Scientist: The target is a TfoX/Sxy family protein from a Deltaproteobacteria bacterium. Its site is a patch of strands and loops rich in methionines and aromatic residues, with some charged side chains. The binder is a 63-residue, three-helix miniprotein.

Target sequence: MEKPTEAIVRLFHSLIPGDPAVERRSMFGMPCAFVNGQMFLGTFEDSLVLRVGPTRAAALHGEAGLAVFSPPRGGAWKEYLQVSPTLLGDNSRLPGLVDEALTFTAAAPPKKKAAPRRAPKQAPKT

Starting binder: DDELEHRIKREAWLVWLEMRRKSDNAIDIEAFAAELNAAVRRFGHTERVRRIIRRVIRDRFGV

A model of the two together, with the target as the first chain:
Amino acid sequence: MEKPTEAIVRLFHSLIPGDPAVERRSMFGMPCAFVNGQMFLGTFEDSLVLRVGPTRAAALHGEAGLAVFSPPRGGAWKEYLQVSPTLLGDNSRLPGLVDEALTFTAAAPPKKKAAPRRAPKQAPKT
Amino acid sequence: DDELEHRIKREAWLVWLEMRRKSDNAIDIEAFAAELNAAVRRFGHTERVRRIIRRVIRDRFGV
Repeated sequence: MEKPTEAIVRLFHSLIPGDPAVERRSMFGMPCAFVNGQMFLGTFEDSLVLRVGPTRAAALHGEAGLAVFSPPRGGAWKEYLQVSPTLLGDNSRLPGLVDEALTFTAAAPPKKKAAPRRAPKQAPKT
Repeated sequence: DDELEHRIKREAWLVWLEMRRKSDNAIDIEAFAAELNAAVRRFGHTERVRRIIRRVIRDRFGV
């Protein structure tokens, strides 16, 4: 399995909105974009991963080049849309989809539930 | 070597994103390491795999 291609990385960078709240980070060698500390656009292999929410991801699932993100294990992550530019055929839809992902992620309520920690163990290694 | 590292980094990305989508809390490094080791178990239990995992965690979390 290969790292993100130069083509998908160039496409990713061309799609970053100009909004100053957007932050780029590389996560494990894969470029990603964040708003309020949450990823709304990422790269995975030769595709883009967009957090558009479960309603939009389900509505788009099955169109050419568009599917609910289903990582190799663990089943579908229902709020994430995977976009394959090769199968999409035309990148003209991508800026709109990225804007949808930015809007959804910026407005999504934060998850505030903190799980109780188990009893303390030894101090973490450095 | 380069291909194995990329495979492990891809699994690390998946583990990280799954943990982030389930919790607003900072990533628990020990839990991340345990999940990553489980996710890459099929790649073998070699010292090379273990060394790559430690480097990935160190580079991401500064430990």

Colleague: The structures and binding outcomes here are all computed, with no measurements behind them. Every swap is in the binder, and each variant is compared with the current lead, initially the starting design.

Scientist: Binder Lys9 rests on target Phe28, while binder Arg10 touches target Met1 and Phe44 and forms a salt bridge with Glu45. How does Lys9→Ile + Arg10→Trp rank against the current lead?

Colleague: The lead is predicted to bind far more strongly. The variant has no reliable placement on the target. Losing the salt bridge may contribute, but this pair doesn't separate the swaps.

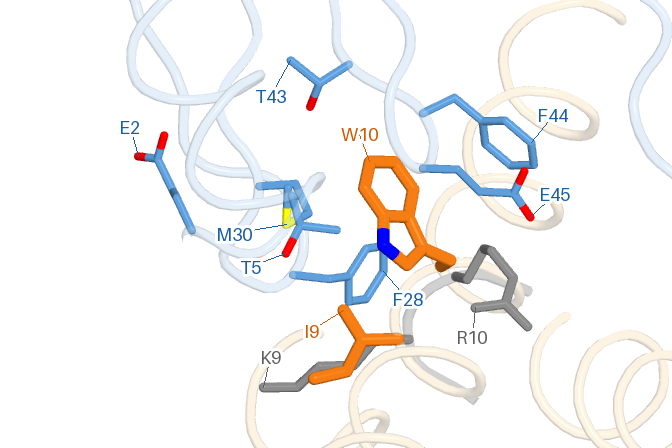
Lys9→Ile + Arg10→Trp near target Phe28, Phe44 and Glu45, with old side chains gray, new ones orange and target residues blue. In every panel, a dashed line is a polar contact in that particular model; the description keeps to bonds found in a majority of the models.

Scientist: Binder Ala12, on the first helix, also lies against target Phe28. What's Ala12→Tyr likely to do to binding?

Colleague: Likely diminish it greatly. In the model, tyrosine still meets Phe28, but the binder shifts, and its Trp13 and Trp16 both lose that ring. The bulky side chain probably pushes its neighbours away.

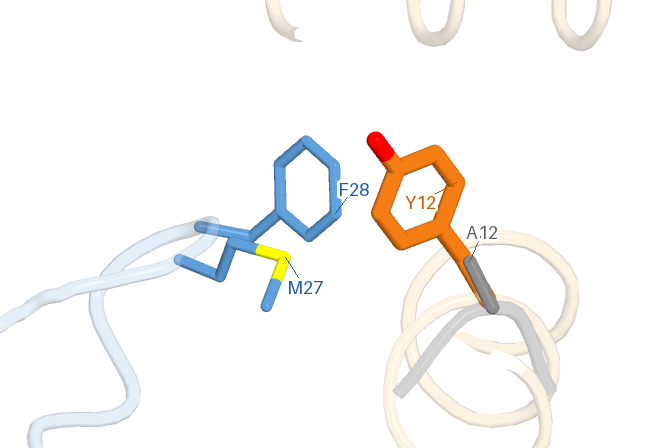
Ala12→Tyr beside target Met27 and Phe28.

Scientist: Binder Arg7 only grazes target Met1, and binder Glu11 only grazes target Arg73. Describe how Arg7→Lys + Glu11→Leu binds.

Colleague: More weakly than the lead, by prediction. Lysine has no lasting contact and leucine just brushes Arg73. Removing a negative charge near that arginine may matter, but these faint contacts don't settle the cause.

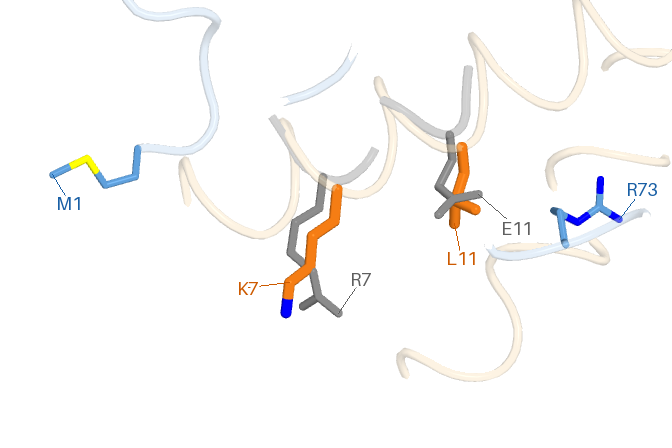
Arg7→Lys + Glu11→Leu with target Met1 and Arg73.

Scientist: If we make Ala12→Val, modestly enlarging the methyl group against target Phe28, do we lose affinity?

Colleague: Yes, predicted affinity falls sharply, and no convincing bound arrangement emerges. Valine branches close to the backbone, so it may crowd the ring, and it suits a helix less well than alanine.

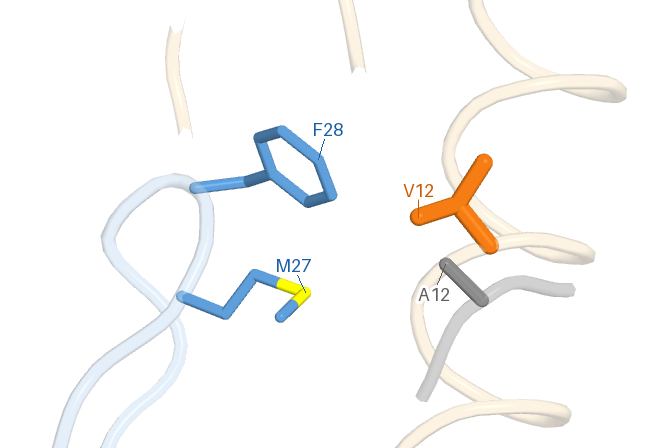
Ala12→Val beside target Met27 and Phe28.

Scientist: At that same contact with target Phe28, does Ala12→Leu help or hurt?

Colleague: It hurts badly in the prediction, again leaving the binder's placement uncertain. Leucine is comfortable in helices, so size is the simplest inference covering tyrosine, valine and leucine: there seems to be little room beyond a methyl group.

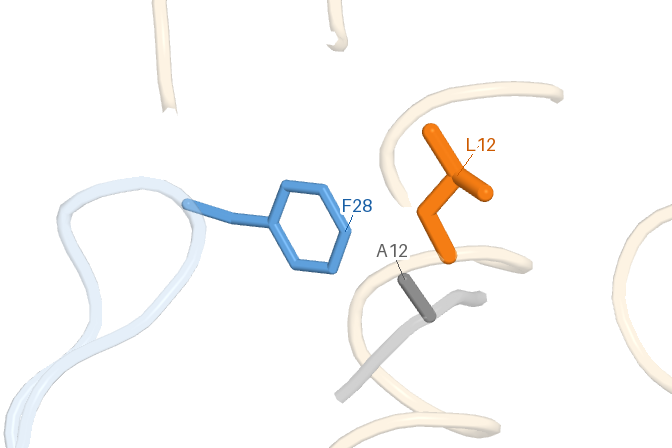
Ala12→Leu beside target Phe28.

Scientist: Binder Glu3 has no stable contact, while binder Leu17 sits against target Met39, Trp77 and Tyr80. Suppose Glu3→Asp + Leu17→Glu were present. Would this be a poorer binder?

Colleague: Yes, a much poorer one is expected. The aspartate skims target Met1, and the glutamate keeps only Trp77 of leucine's partners. A charge in that hydrophobic patch is the likelier problem, though neither swap is isolated.

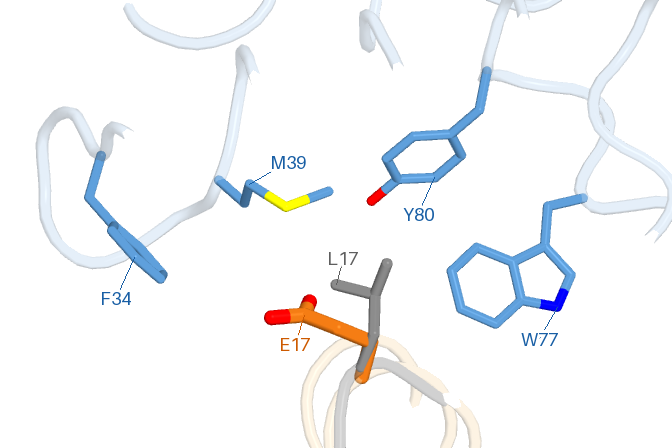
Leu17→Glu among target Phe34, Met39, Trp77 and Tyr80.

Scientist: Binder Leu14 leans on target Phe44 and Phe69, and binder Ala12 on target Phe28. Which binds more strongly, Ala12→Gln + Leu14→Tyr or the current lead?

Colleague: The lead, by a wide predicted margin. The variant gives no trustworthy complex. Enlarging binder position 12 could be enough to explain that, so we learn little about the tyrosine.

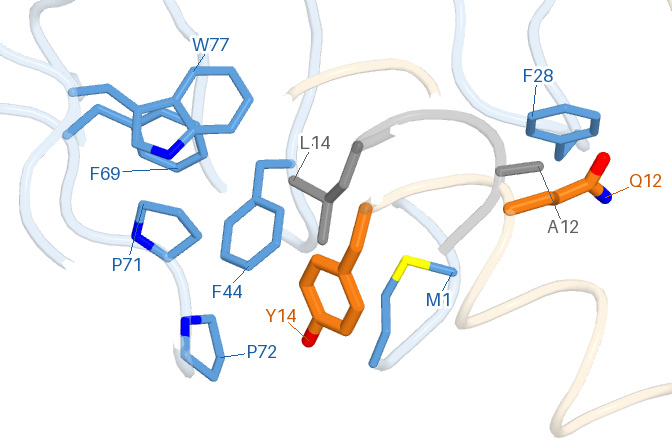
Ala12→Gln + Leu14→Tyr with target Phe28, Phe44 and Phe69.

Scientist: What's Arg10→Trp likely to do alone, given the arginine's salt bridge to target Glu45?

Colleague: It is expected to weaken binding severely. Tryptophan lies against target Met30, Phe44 and Glu45, but cannot pair charges with the glutamate. Its nonpolar surface apparently doesn't make up for the lost bridge.

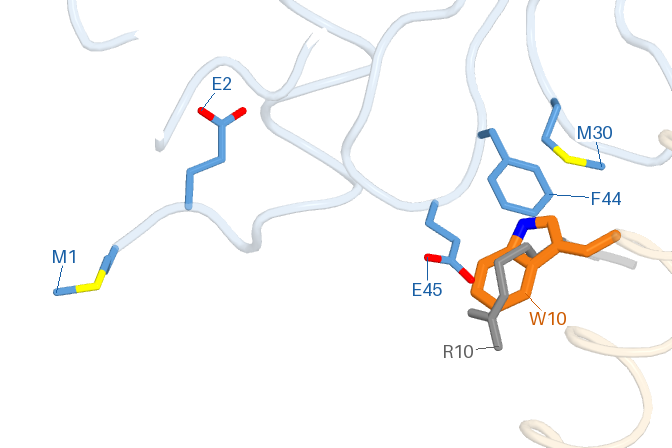
Arg10→Trp near target Met30, Phe44 and Glu45.

Scientist: Lys9→Ile + Leu14→Asn changes the lysine on target Phe28 and the leucine on target Phe44 and Phe69. How does it bind compared with the lead?

Colleague: Far more weakly, as computed, with no dependable structure to inspect. Polar asparagine is plausibly a poor partner for those rings, but the isoleucine also appears in the other unfavorable pair at position 9 and could share the blame.

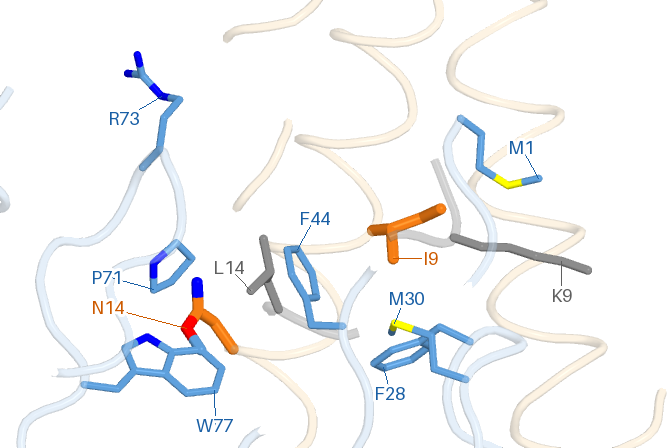
Lys9→Ile + Leu14→Asn with target Phe28, Phe44 and Trp77.

Scientist: Binder Leu17 touches target Met39, Trp77 and Tyr80, and binder Asn25, in a loop, has no regular partner. If we make Leu17→Phe + Asn25→Asp, do we lose affinity?

Colleague: No, we gain predicted affinity, and this variant becomes the current lead. Phenylalanine keeps target Met39 and Trp77, gives up Tyr80, and reaches Met27, Cys32 and Phe34. The aspartate lightly touches target Lys112. The larger ring probably fills the hydrophobic patch better, although the added negative charge could also help.

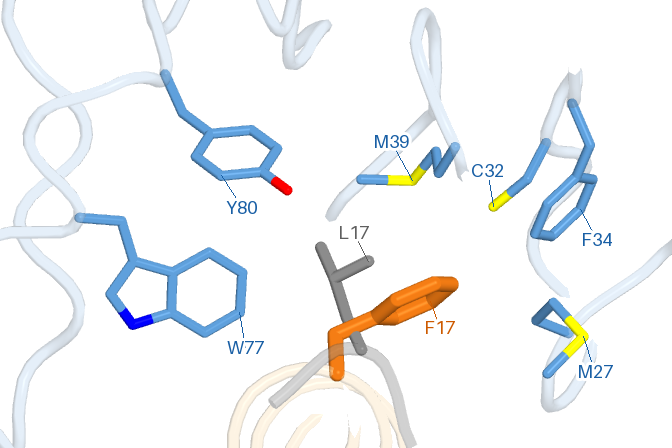
Leu17→Phe among target Met27, Cys32, Phe34, Met39 and Trp77.

Scientist: Binder Trp13 nestles among target Met27, Phe28, Met30, Cys32, Met39, Phe44, Phe69 and Trp77. Does Trp13→Met help or hurt?

Colleague: It hurts, according to the model. Methionine retains only target Phe28 and Met30. It is hydrophobic too, but a slender chain seemingly cannot span the pocket as the broad indole ring does.

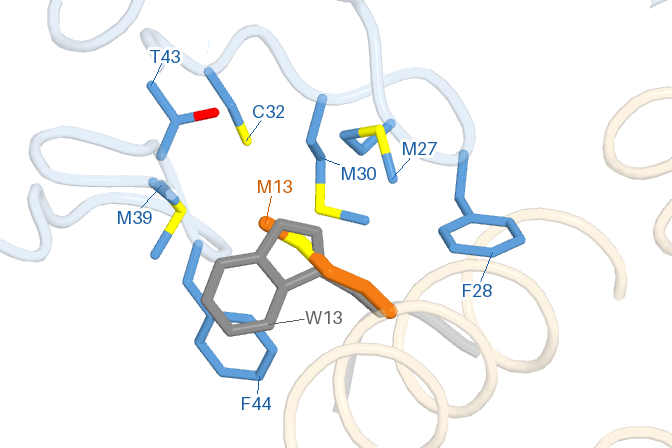
Trp13→Met among target Phe28, Met30, Met39 and Phe44.

Scientist: On the third helix, binder Arg60 touches target Met27 and Phe28 and lies near target Arg25. Suppose Arg60→Gln were present. Would the binder be poorer?

Colleague: No, it is predicted to be better, and the swap joins the current lead. Glutamine keeps the packing and hydrogen-bonds to the backbone of target Ser26 and Phe28, while binder Phe61 also settles against Phe28. The neutral amide probably helps both by making those bonds and by removing repulsion from target Arg25.

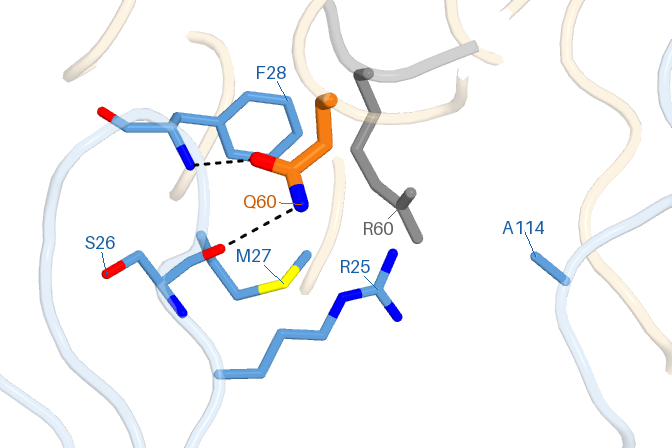
Arg60→Gln near target Arg25, Ser26, Met27 and Phe28.

Scientist: With binder Phe61 now on target Phe28, rank Phe61→Tyr against the current lead.

Colleague: The lead has the stronger modelled binding. Tyrosine leaves Phe28 and only brushes target Pro116, Arg117 and Arg118. Its hydroxyl may be hard to accommodate in that nonpolar contact.

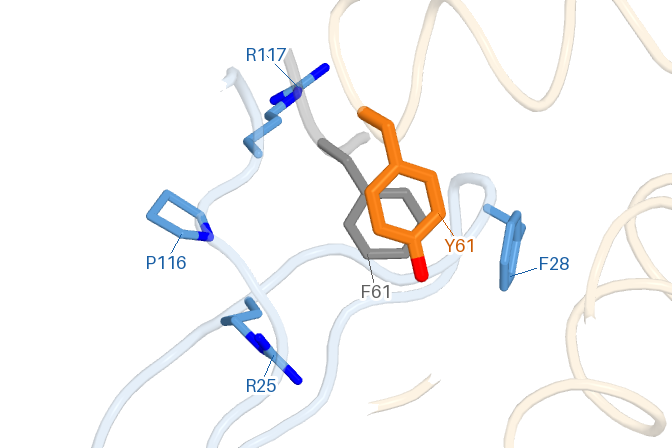
Phe61→Tyr with target Phe28, Pro116 and Arg117.

Scientist: Binder Ala26, in a loop, makes glancing contact with target Lys112 through Ala115. What's Ala26→Pro likely to do?

Colleague: Likely nothing: predicted binding is about the same, so the lead stays. Proline sits more firmly against target Lys112 and Ala114. The loop seems to accept its rigid ring without profiting from it.

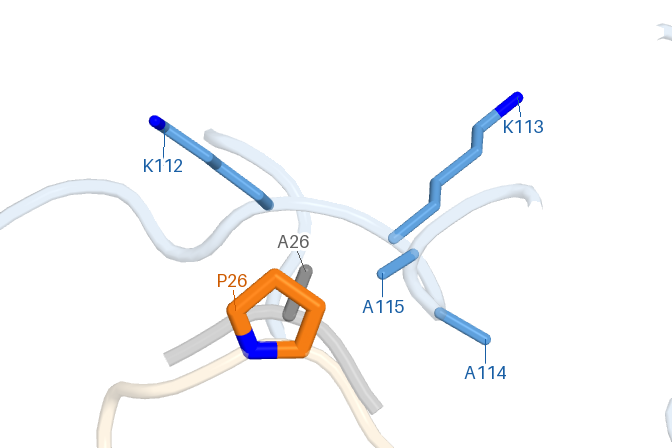
Ala26→Pro beside target Lys112, Lys113, Ala114 and Ala115.

Scientist: Binder Trp16 contacts target Met27, Phe28 and Ala114, and binder Arg21 lies along target Trp77 and Tyr80. Describe how Trp16→Tyr + Arg21→Gln binds.

Colleague: About as the lead does, by prediction, and neither swap is kept. Tyrosine holds target Met27 and Phe28, while glutamine keeps Trp77 and adds a backbone hydrogen bond with target Lys111. A smaller aromatic ring may be sufficient here.

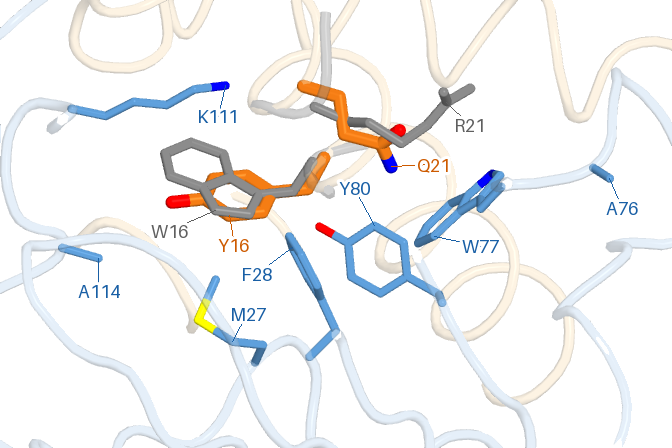
Trp16→Tyr + Arg21→Gln with target Met27, Phe28, Trp77 and Lys111.

Scientist: In this lead, binder Trp13 fills its pocket and hydrogen-bonds to the backbone of target Thr43. Binder Glu30, in the second helix, has no persistent contact. Does Trp13→Met + Glu30→Pro cost affinity?

Colleague: Yes, computed affinity drops steeply. Methionine touches target Met27, Phe28, Met30 and Phe44 without that hydrogen bond, and binder Phe17 loses target Met27, Cys32 and Phe34. Proline stays off the target but might disturb its helix. The loss exceeds that for methionine alone, although that comparison uses an earlier lead.

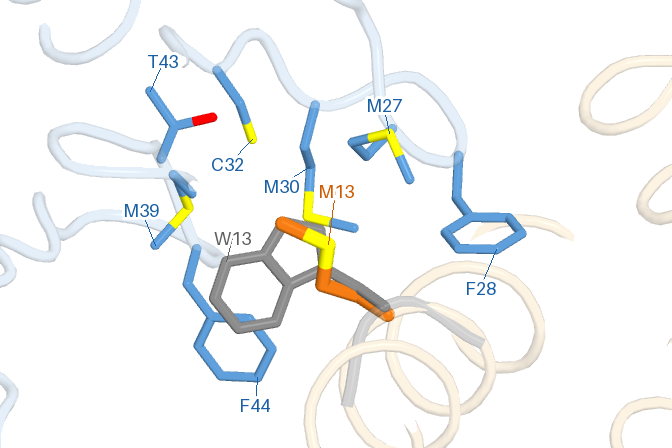
Trp13→Met among target Met27, Met30, Thr43 and Phe44.

Scientist: Take binder Arg21 alone, against target Trp77 and Tyr80. Does Arg21→Gln help or hurt?

Colleague: Neither, in the prediction, so the lead keeps arginine. Glutamine touches both rings, suggesting that this contact doesn't need a positive charge.

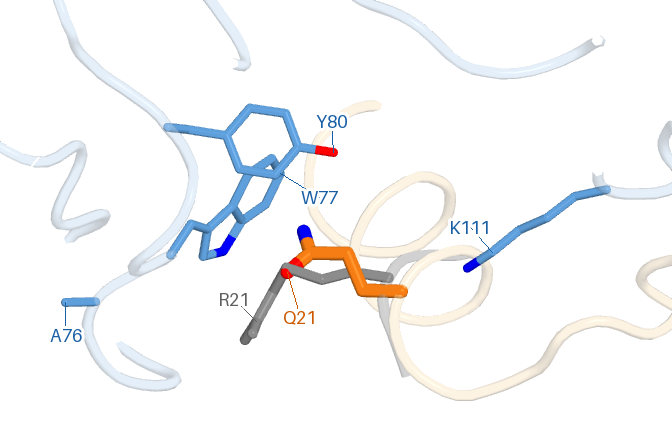
Arg21→Gln beside target Trp77 and Tyr80.

Scientist: Binder Ile27, in a loop, shares a backbone-to-backbone hydrogen bond with target Ala115, and binder Trp13 occupies the hydrophobic pocket. Would Trp13→Val + Ile27→Arg make a poorer binder?

Colleague: Yes, a far poorer one is predicted. The binder shifts, valine reaches only target Phe28, Met30 and Phe44, and arginine merely grazes target Arg118, with the backbone bond gone. An underfilled pocket would fit the methionine results too, but either swap may contribute.

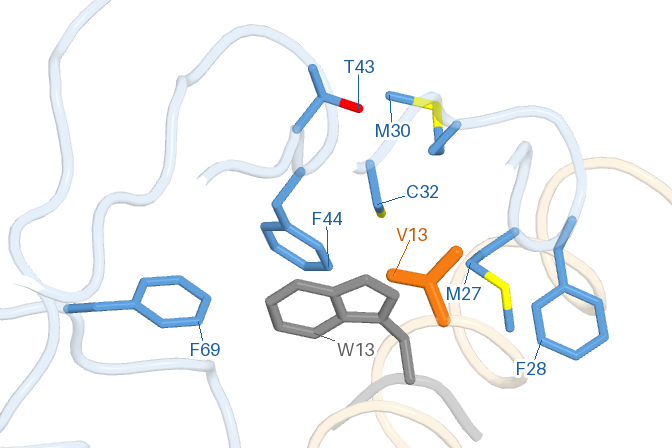
Trp13→Val among target Phe28, Met30, Phe44 and Phe69.

Scientist: Which design comes out best overall?

Colleague: The one carrying Leu17→Phe + Asn25→Asp + Arg60→Gln. It is predicted to bind far better than the start, and its interface is modelled with confidence.

Final binder: DDELEHRIKREAWLVWFEMRRKSDDAIDIEAFAAELNAAVRRFGHTERVRRIIRRVIRDQFGV

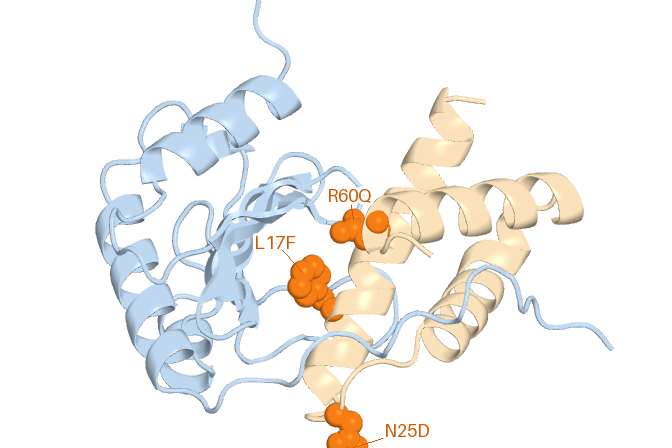
The whole final complex, with the target pale blue, the binder pale orange and the side chains changed from the start as orange spheres.

Scientist: So what does this target want from a binder?

Colleague: The predictions favor a first helix that lays large hydrophobic side chains into the target's methionine and aromatic patch. Binder Trp13 is central, with Leu14 and Phe17 alongside, though the phenylalanine's gain comes paired with Asp25. Nearby, they favor binder Arg10 for its salt bridge to target Glu45.

Around target Phe28, they favor a close fit: on the binder, a small Ala12, an aromatic ring at 16, phenylalanine over tyrosine at 61, and a neutral Gln60 that can bond to the target's backbone. Binder positions 21 and 26 look more forgiving, accepting glutamine and proline respectively.

The binder changes to avoid, on these predictions, are enlarging position 12, shrinking 13, trading the salt bridge at 10 for bulk, putting a positive charge beside target Arg25 and, probably, burying a charge at 17.